The target is a GIY-YIG nuclease family protein from a Gammaproteobacteria bacterium.

Target sequence: MANYYLYILSSRHHRHLSIGVTPDLVTGIGNQRIMVSRRLRKKRVLQKLVYIETIDCVEEAVEREVELKRAPRNQINKLVESVNPGWDSISLRELVAAGFSRS

Starting minibinder sequence: GLEEIRRRLEELQEFLEEHPEKIKGTFDEIKGLIFELIDEVKEKVPSATQLINNLKELLEETKPDDIENARESFLVIVEVLLAIVQQALNS

Backbone model:
């Protein structure tokens, strides 16, 4: 009975996206931000959390991750824009305050 | 406690965001303060030890050679620490 979170990280101008799944938003996204910070001299910056989706079971979460990683970029853009048309950054701390947390 | 740690992290975050020009002159002080806050969070939230150790490694690697890069690293560390503290306060 664990929730999984599918998340999409975006560069500042949406040129680069990273899609991931984690049972723990703080751990998963926190470690990803650390890795981005360590690689700044390579100018790949995936700073913004732009999409999150809660999934009830690990098998569906893995299938969803694979589906999105294979999807055309236009399909990913439409998904993000359906709930986040401005591509605004979602605060990890505010998500945690609102009850998104470790499952 | 955790709420006092959160307040100190919030003040540091505000300083880093609003006063980028002061970071070069206070680099060692900021780095020392973040080391102190890392240790305090690790003591209060031992379940997050692995993530906190990764933050400590990033802090150790943070150098004054490129101040904007240092500022960004400090902000990442503070932002992740705030999320850890908030998660613990929710418990």
């Amino acid at each position: 009975m664990a929730n999984y979170y599918l998340y999409i990280l975006s560069s500042r101008h949406h040129r680069h996206l990273s899609i991931g799944v984690t049972p723990d938003l703080v751990t998963g996204i926190g470690n990803q931000r650390i890795m981005v910070s360590r690689r700044l001299r390579k100018k790949r910056v995936l700073q913004k959390l732009v999409y999150i989706e809660t999934i009830d079971c690990v098998e569906e979460a893995v299938e969803r991750e694979v589906e999105l990683k294979r999807a055309p970029r236009n399909q990913i853009n439409k998904l993000v824009e359906s709930v986040n048309p401005g591509w605004d950054s979602i605060s990890l701390r505010e998500l945690v305050a609102a009850g998104f947390s470790r499952s | 406690g955790l709420e006092e740690i959160r307040r100190r992290l919030e003040e540091l975050q505000e300083f880093l965001e609003e006063h980028p020009e002061k970071i070069k002159g206070t680099f060692d002080e900021i780095k020392g303060l973040i080391f102190e806050l890392i240790d305090e969070v690790k003591e209060k939230v031992p379940s997050a030890t692995q993530l906190i150790n990764n933050l400590k490694e990033l802090l150790e690697e943070t150098k004054p050679d490129d101040i904007e890069n240092a500022r960004e690293s400090f902000l990442v560390i503070v932002e992740v620490l705030l999320a850890i503290v908030q998660q613990a306060l929710n418990s």

All structures and binding changes described here are computed predictions, not measurements.

## Variant 1: E79D, N90S

On the binder's helix 4, Glu79 forms a salt bridge with target Arg33, and Asn90 hydrogen-bonds to the backbone of target Val96. The binder carrying E79D and N90S is predicted to far outperform the starting design, and it becomes the parent.

Asp79 keeps the bridge and adds hydrogen bonds to the target at Ser91 and the backbone of Leu92 and Arg93, while Ser90 makes no lasting contact. The shorter acid may fit this pose better, though either mutation could contribute.

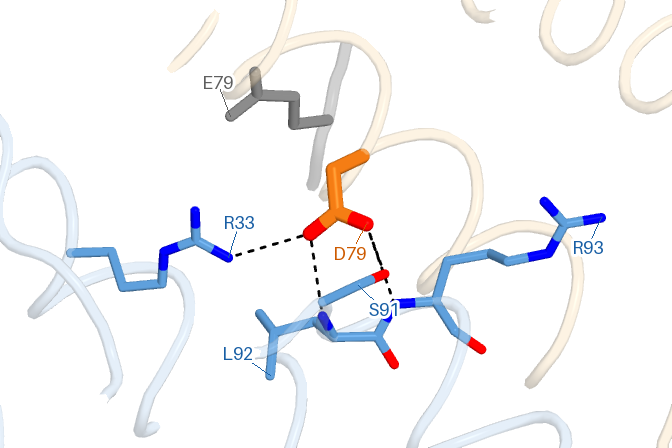
E79D beside target Arg33, Ser91, Leu92 and Arg93, with the old side chain gray, the new one orange and target residues blue. Here and below, any dashes link polar atoms that lie close in one sampled model; the discussion ignores those that don't recur across predictions.

## Variant 2: N69D, D79E

Binder Asn69, also on helix 4, hydrogen-bonds to target Arg12, and Asp79 makes the contacts just described. The predicted outcome of N69D with D79E is a loss of engagement, so the parent stays.

The pose shifts, Asp69 has no stable partner, and Glu79 keeps only the bridge to target Arg33. Lost hydrogen bonds at either position could be responsible.

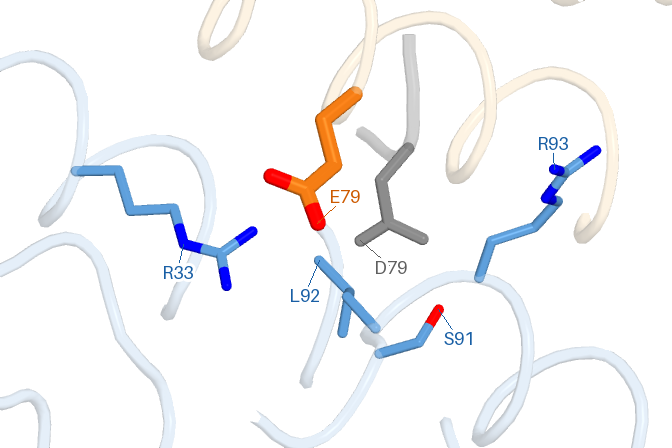
D79E with target Arg33, Ser91, Leu92 and Arg93.

## Variant 3: N69D, E72I

Binder Asn69 and Glu72 both contact target Arg12, the latter through a salt bridge, and Glu72 also rests against target Leu46. Calculations indicate that N69D with E72I strongly disfavors complex formation, and neither is kept.

Asp69 only grazes target Lys43, while Ile72 lies against target Arg12 and Gln47. Taking both polar partners from that arginine may be the cost.

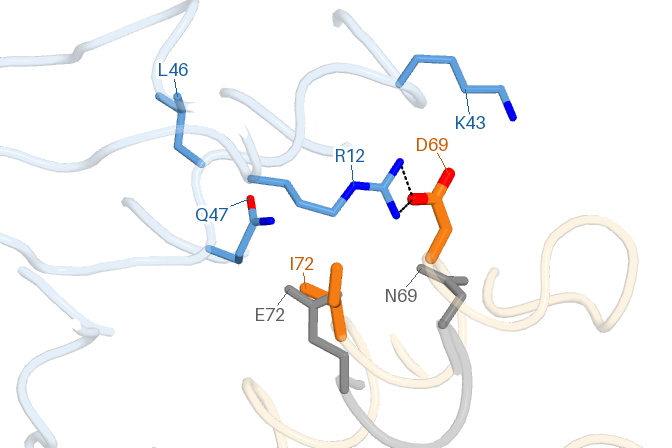
E72I and N69D near target Arg12, Lys43, Leu46 and Gln47.

## Variant 4: V76E

V76E puts an acid on helix 4 where binder Val76 touches target Leu46. This variant falls far short of the parent in predicted binding and is dropped.

Glu76 bridges to target Arg33 and hydrogen-bonds to target Ser89, but binder Asp79 loses its own bridge. In this background, the two acids seem to compete for one arginine.

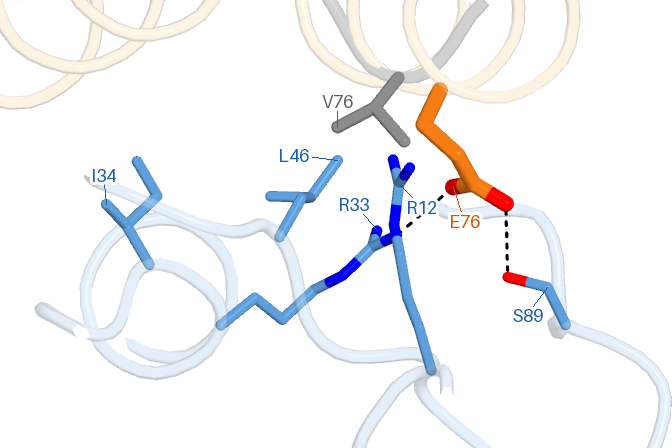
V76E among target Arg33, Ile34, Leu46 and Ser89.

## Variant 5: V76E, V80I, A83D

V76E now comes with V80I and A83D. In the parent, Val76 touches target Leu46, Val80 just brushes target Leu92, and Ala83 sits against target Val26 and Leu92. The modelled outcome is improved engagement, making this the new parent.

In a shifted pose, Glu76 bonds with target Arg33 and Ser37, Ile80 covers target Gly30, Arg33 and Ile34, and Asp83 adds a bridge to target Arg93. Since V76E alone hurts, its companions probably supply packing and charge pairing that accommodate it.

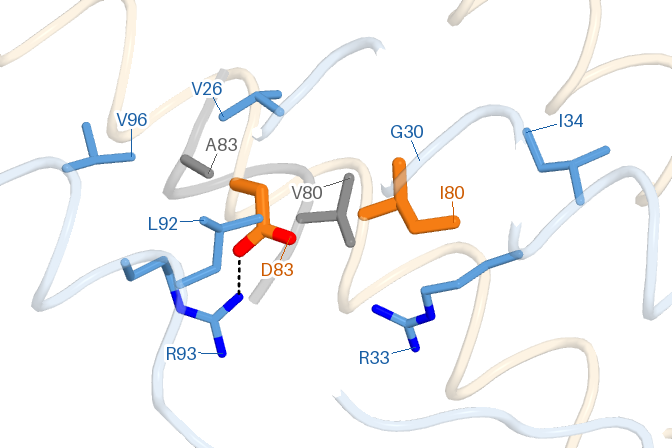
A83D and V80I facing target Val26, Gly30, Arg33, Ile34, Leu92 and Arg93.

## Variant 6: N69D

N69D now appears alone, replacing a binder asparagine that hydrogen-bonds to the backbone of target Arg41. Calculations find it roughly neutral toward complex formation, so the parent stands.

Asp69 forms a salt bridge with target Arg44, apparently trading one polar contact for another of similar worth.

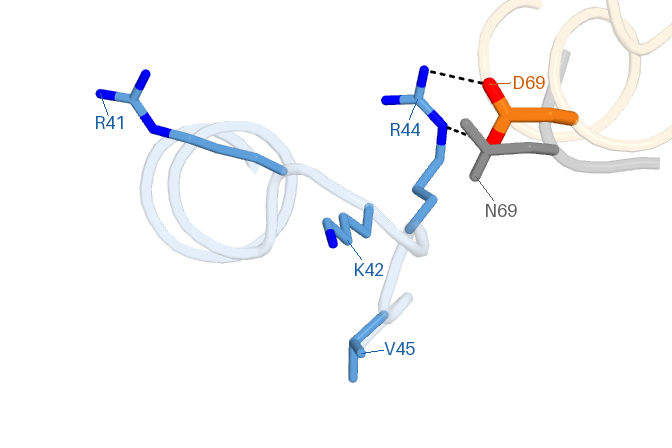
N69D near target Arg41, Lys42, Arg44 and Val45.

## Variant 7: Q86L

Q86L changes a helix 4 glutamine that lies across target Arg93 and Val96. This binder about matches the parent in predicted binding and is not carried forward.

Leu86 retains only the Arg93 contact. Elsewhere, gains at target Lys43 and Arg44 may offset losses at Val26 and Arg33.

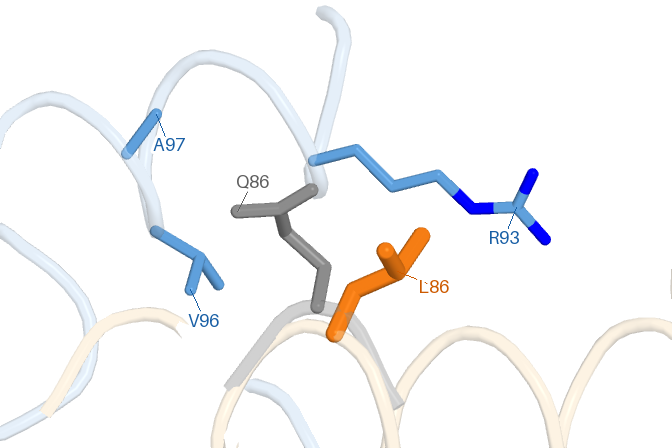
Q86L beside target Arg93, Val96 and Ala97.

## Variant 8: E76M, D79E

Binder Glu76 engages target Arg33 and Ser37, while Asp79 bridges to target Arg33 and Arg93. The computed outcome of E76M with D79E is essentially no change, and the parent remains.

Met76 packs against the same two residues, and Glu79 bridges only to Arg33. Target Arg93 pairs with binder Glu10 in place of Asp79 and Asp83, which may compensate.

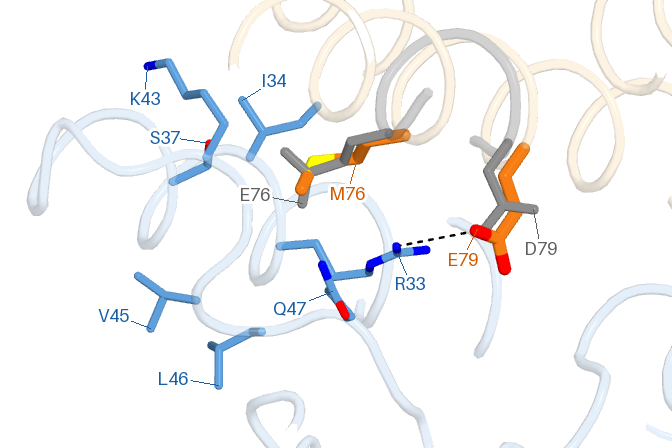
E76M and D79E with target Arg33, Ile34, Ser37 and Lys43.

## Variant 9: E72M, I80L, D83E

Binder Glu72 pairs with target Arg12, Ile80 covers the target helix around Gly30, and Asp83 contacts target Val26, Leu92 and Arg93. Calculations indicate that E72M, I80L and D83E together heavily disfavor the complex, so they are discarded.

No reliable pose emerges, leaving no contacts to explain the loss. Two of these mutations look conservative, but altered branching or length could matter at closely packed positions.

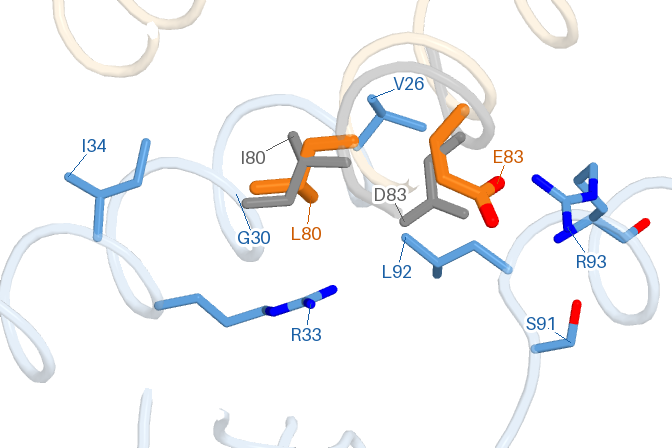
D83E and I80L with target Val26, Gly30, Ile34, Leu92 and Arg93.

## Variant 10: E72R, D83P, S91T

E72R and D83P remove the binder acids paired with target Arg12 and Arg93, and S91T alters the binder's terminal serine, which skims target Arg102. This variant is predicted to bind far less well than the parent and is set aside.

Arg72 hydrogen-bonds to the backbone of target Arg44, Thr91 has no persistent contact, and Pro83 keeps the local packing without the salt bridge. Proline may strain helix 4, and added positive charge probably suits this basic surface poorly.

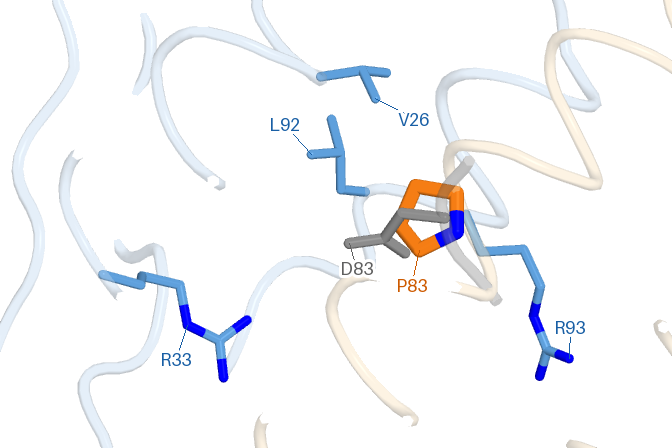
D83P against target Val26, Arg33, Leu92 and Arg93.

## Variant 11: L55A, N69V, I80V

Binder Leu55, on helix 3, joins Ile80 in packing against target Ile34, while Asn69 bonds to the backbone of target Arg41. The expected result of L55A, N69V and I80V is weaker engagement, so the parent is retained.

Ala55 and Val69 scarcely reach the target, and Val80 touches only Ile34. Thinner hydrophobic packing is a plausible cause, although the missing hydrogen bond may also count.

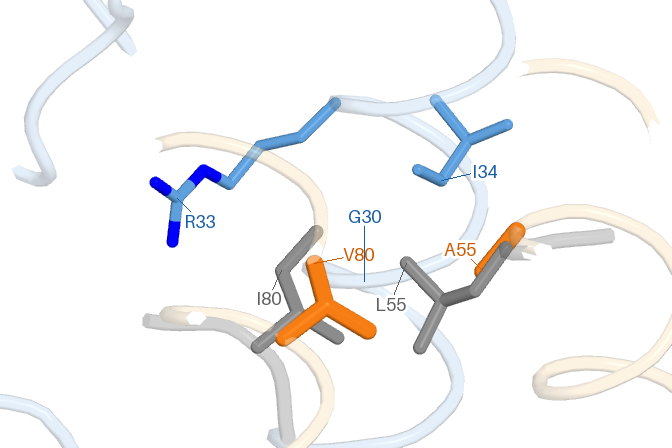
I80V and L55A around target Gly30, Arg33 and Ile34.

## Variant 12: E72W

E72W swaps the binder glutamate paired with target Arg12 for a large aromatic. By calculation it is about neutral toward complex formation, and it is not adopted.

Trp72 lies against target Arg44. Aromatic rings often pack well on arginine, which may make up for the lost bridge.

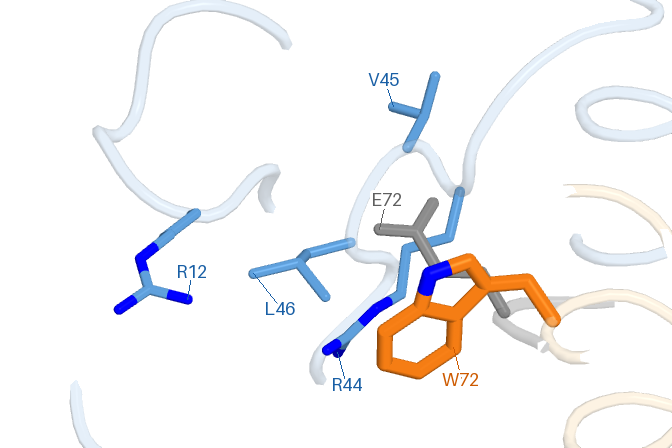
E72W near target Arg12, Arg44, Val45 and Leu46.

## Variant 13: D83N

D83N removes the charge from binder Asp83, which touches target Val26 and Leu92 and bridges to Arg93. Predicted binding is on a par with the parent, which stays.

Asn83 preserves the packing, and target Arg93 pairs with binder Glu10 instead. This suggests that fit matters more than charge at position 83.

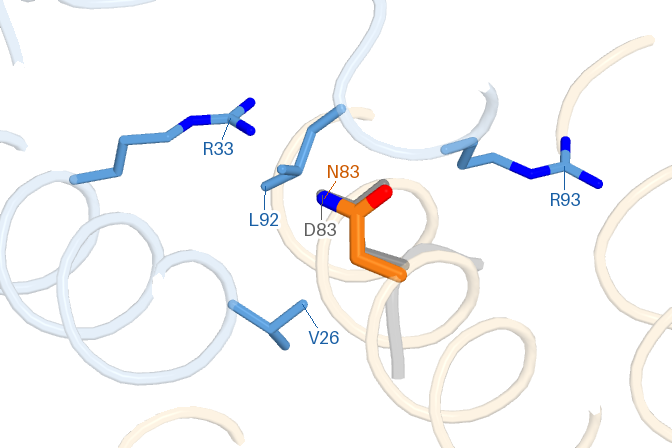
D83N with target Val26, Arg33, Leu92 and Arg93.

## Variant 14: L51F, L55Q, E61A

On binder helix 3, Leu51 contacts target Val26, Gly30 and Asn31, Leu55 meets target Ile34, and Glu61 pairs with target Arg38. The predicted outcome of L51F, L55Q and E61A is a large loss of engagement, and none is kept.

The binder cannot be placed with confidence, so the cause is uncertain. Crowding at 51, polarity at 55 and the missing acid at 61 are all candidates.

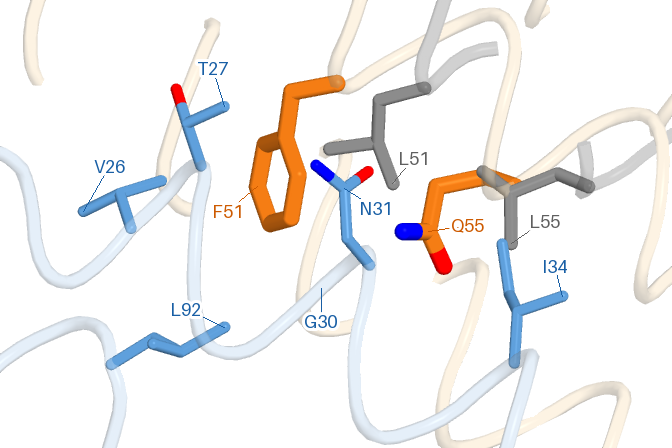
L51F and L55Q with target Val26, Gly30, Asn31 and Ile34.

## Variant 15: E61Q, D83W

Binder Glu61 and Asp83 form salt bridges with target Arg38 and Arg93, respectively. Calculations show E61Q with D83W strongly disfavoring the complex, so the parent is unchanged.

Gln61 has no steady partner. Trp83 spreads over target Val26, Ile29, Gly30, Arg33, Leu92 and Arg93, but binder Asp79 loses hold of Arg93. The broader packing apparently cannot repay the lost charge pairs.

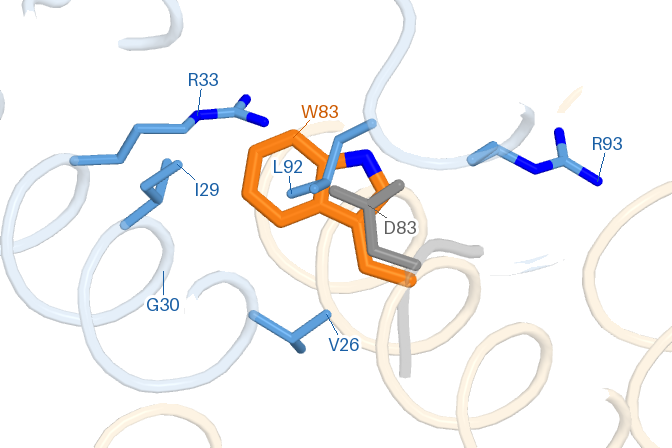
D83W amid target Val26, Ile29, Gly30, Arg33, Leu92 and Arg93.

## Variant 16: D79E

D79E alone lengthens the binder acid that bridges to target Arg33 and Arg93. This binder is predicted to outperform the parent and replaces it.

Glu79 now pairs with target Arg44, as does binder Glu72, while binder Glu10 takes over target Arg93. The longer side chain probably helps by reaching the Arg44 loop. The contrast with variants 1 and 2 suggests that the preferred length depends on neighboring residues.

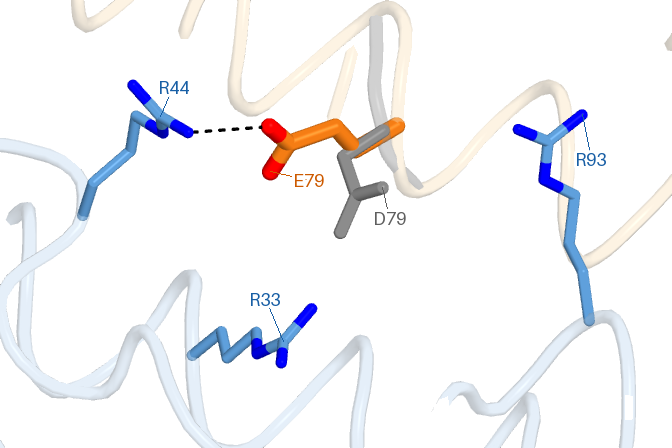
D79E with target Arg33, Arg44 and Arg93.

## What the predictions favor

Variant 16 is the best design overall, with far better predicted binding than the start. It carries V76E, V80I, A83D and N90S, with position 79 back at its original glutamate.

Final sequence: GLEEIRRRLEELQEFLEEHPEKIKGTFDEIKGLIFELIDEVKEKVPSATQLINNLKELLEETKPDDIENARESFLEIVEILLDIVQQALSS

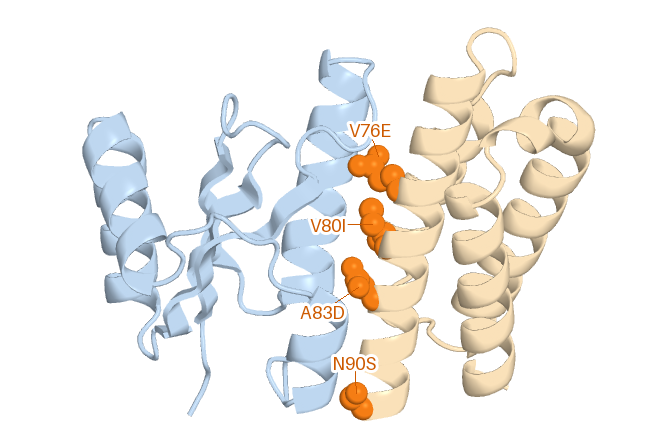
The final complex, with the target pale blue, the binder pale orange and side chains that differ from the start as orange spheres.

The predictions favor a hydrophobic center ringed by acids. Binder Leu51, Leu55 and Ile80 cover the target helix at Val26, Gly30 and Ile34, where sizeable aliphatic side chains appear to suit. Position 83, against target Val26 and Leu92, accepts a compact Asp or Asn.

Around that center, binder Glu10 pairs with target Arg93, Glu57 and Glu61 with target Arg38, and Glu72 and Glu79 with target Arg44. Binder Asn54, Glu76 and Gln87 hydrogen-bond to target Asn31, Ser37 and Asp24, respectively. The binder's edges have some freedom, tolerating Asp69, Trp72 or Leu86 individually.

The predictions argue against shrinking the central hydrophobic residues or making them polar, putting proline or bulky side chains at 83, and stripping away several polar partners of the target's arginines, although these warnings all come from combined mutations. Acids at binder positions 76 and 79 are best judged with their neighbors, since the same mutation can accompany a predicted loss in one background and a gain in another.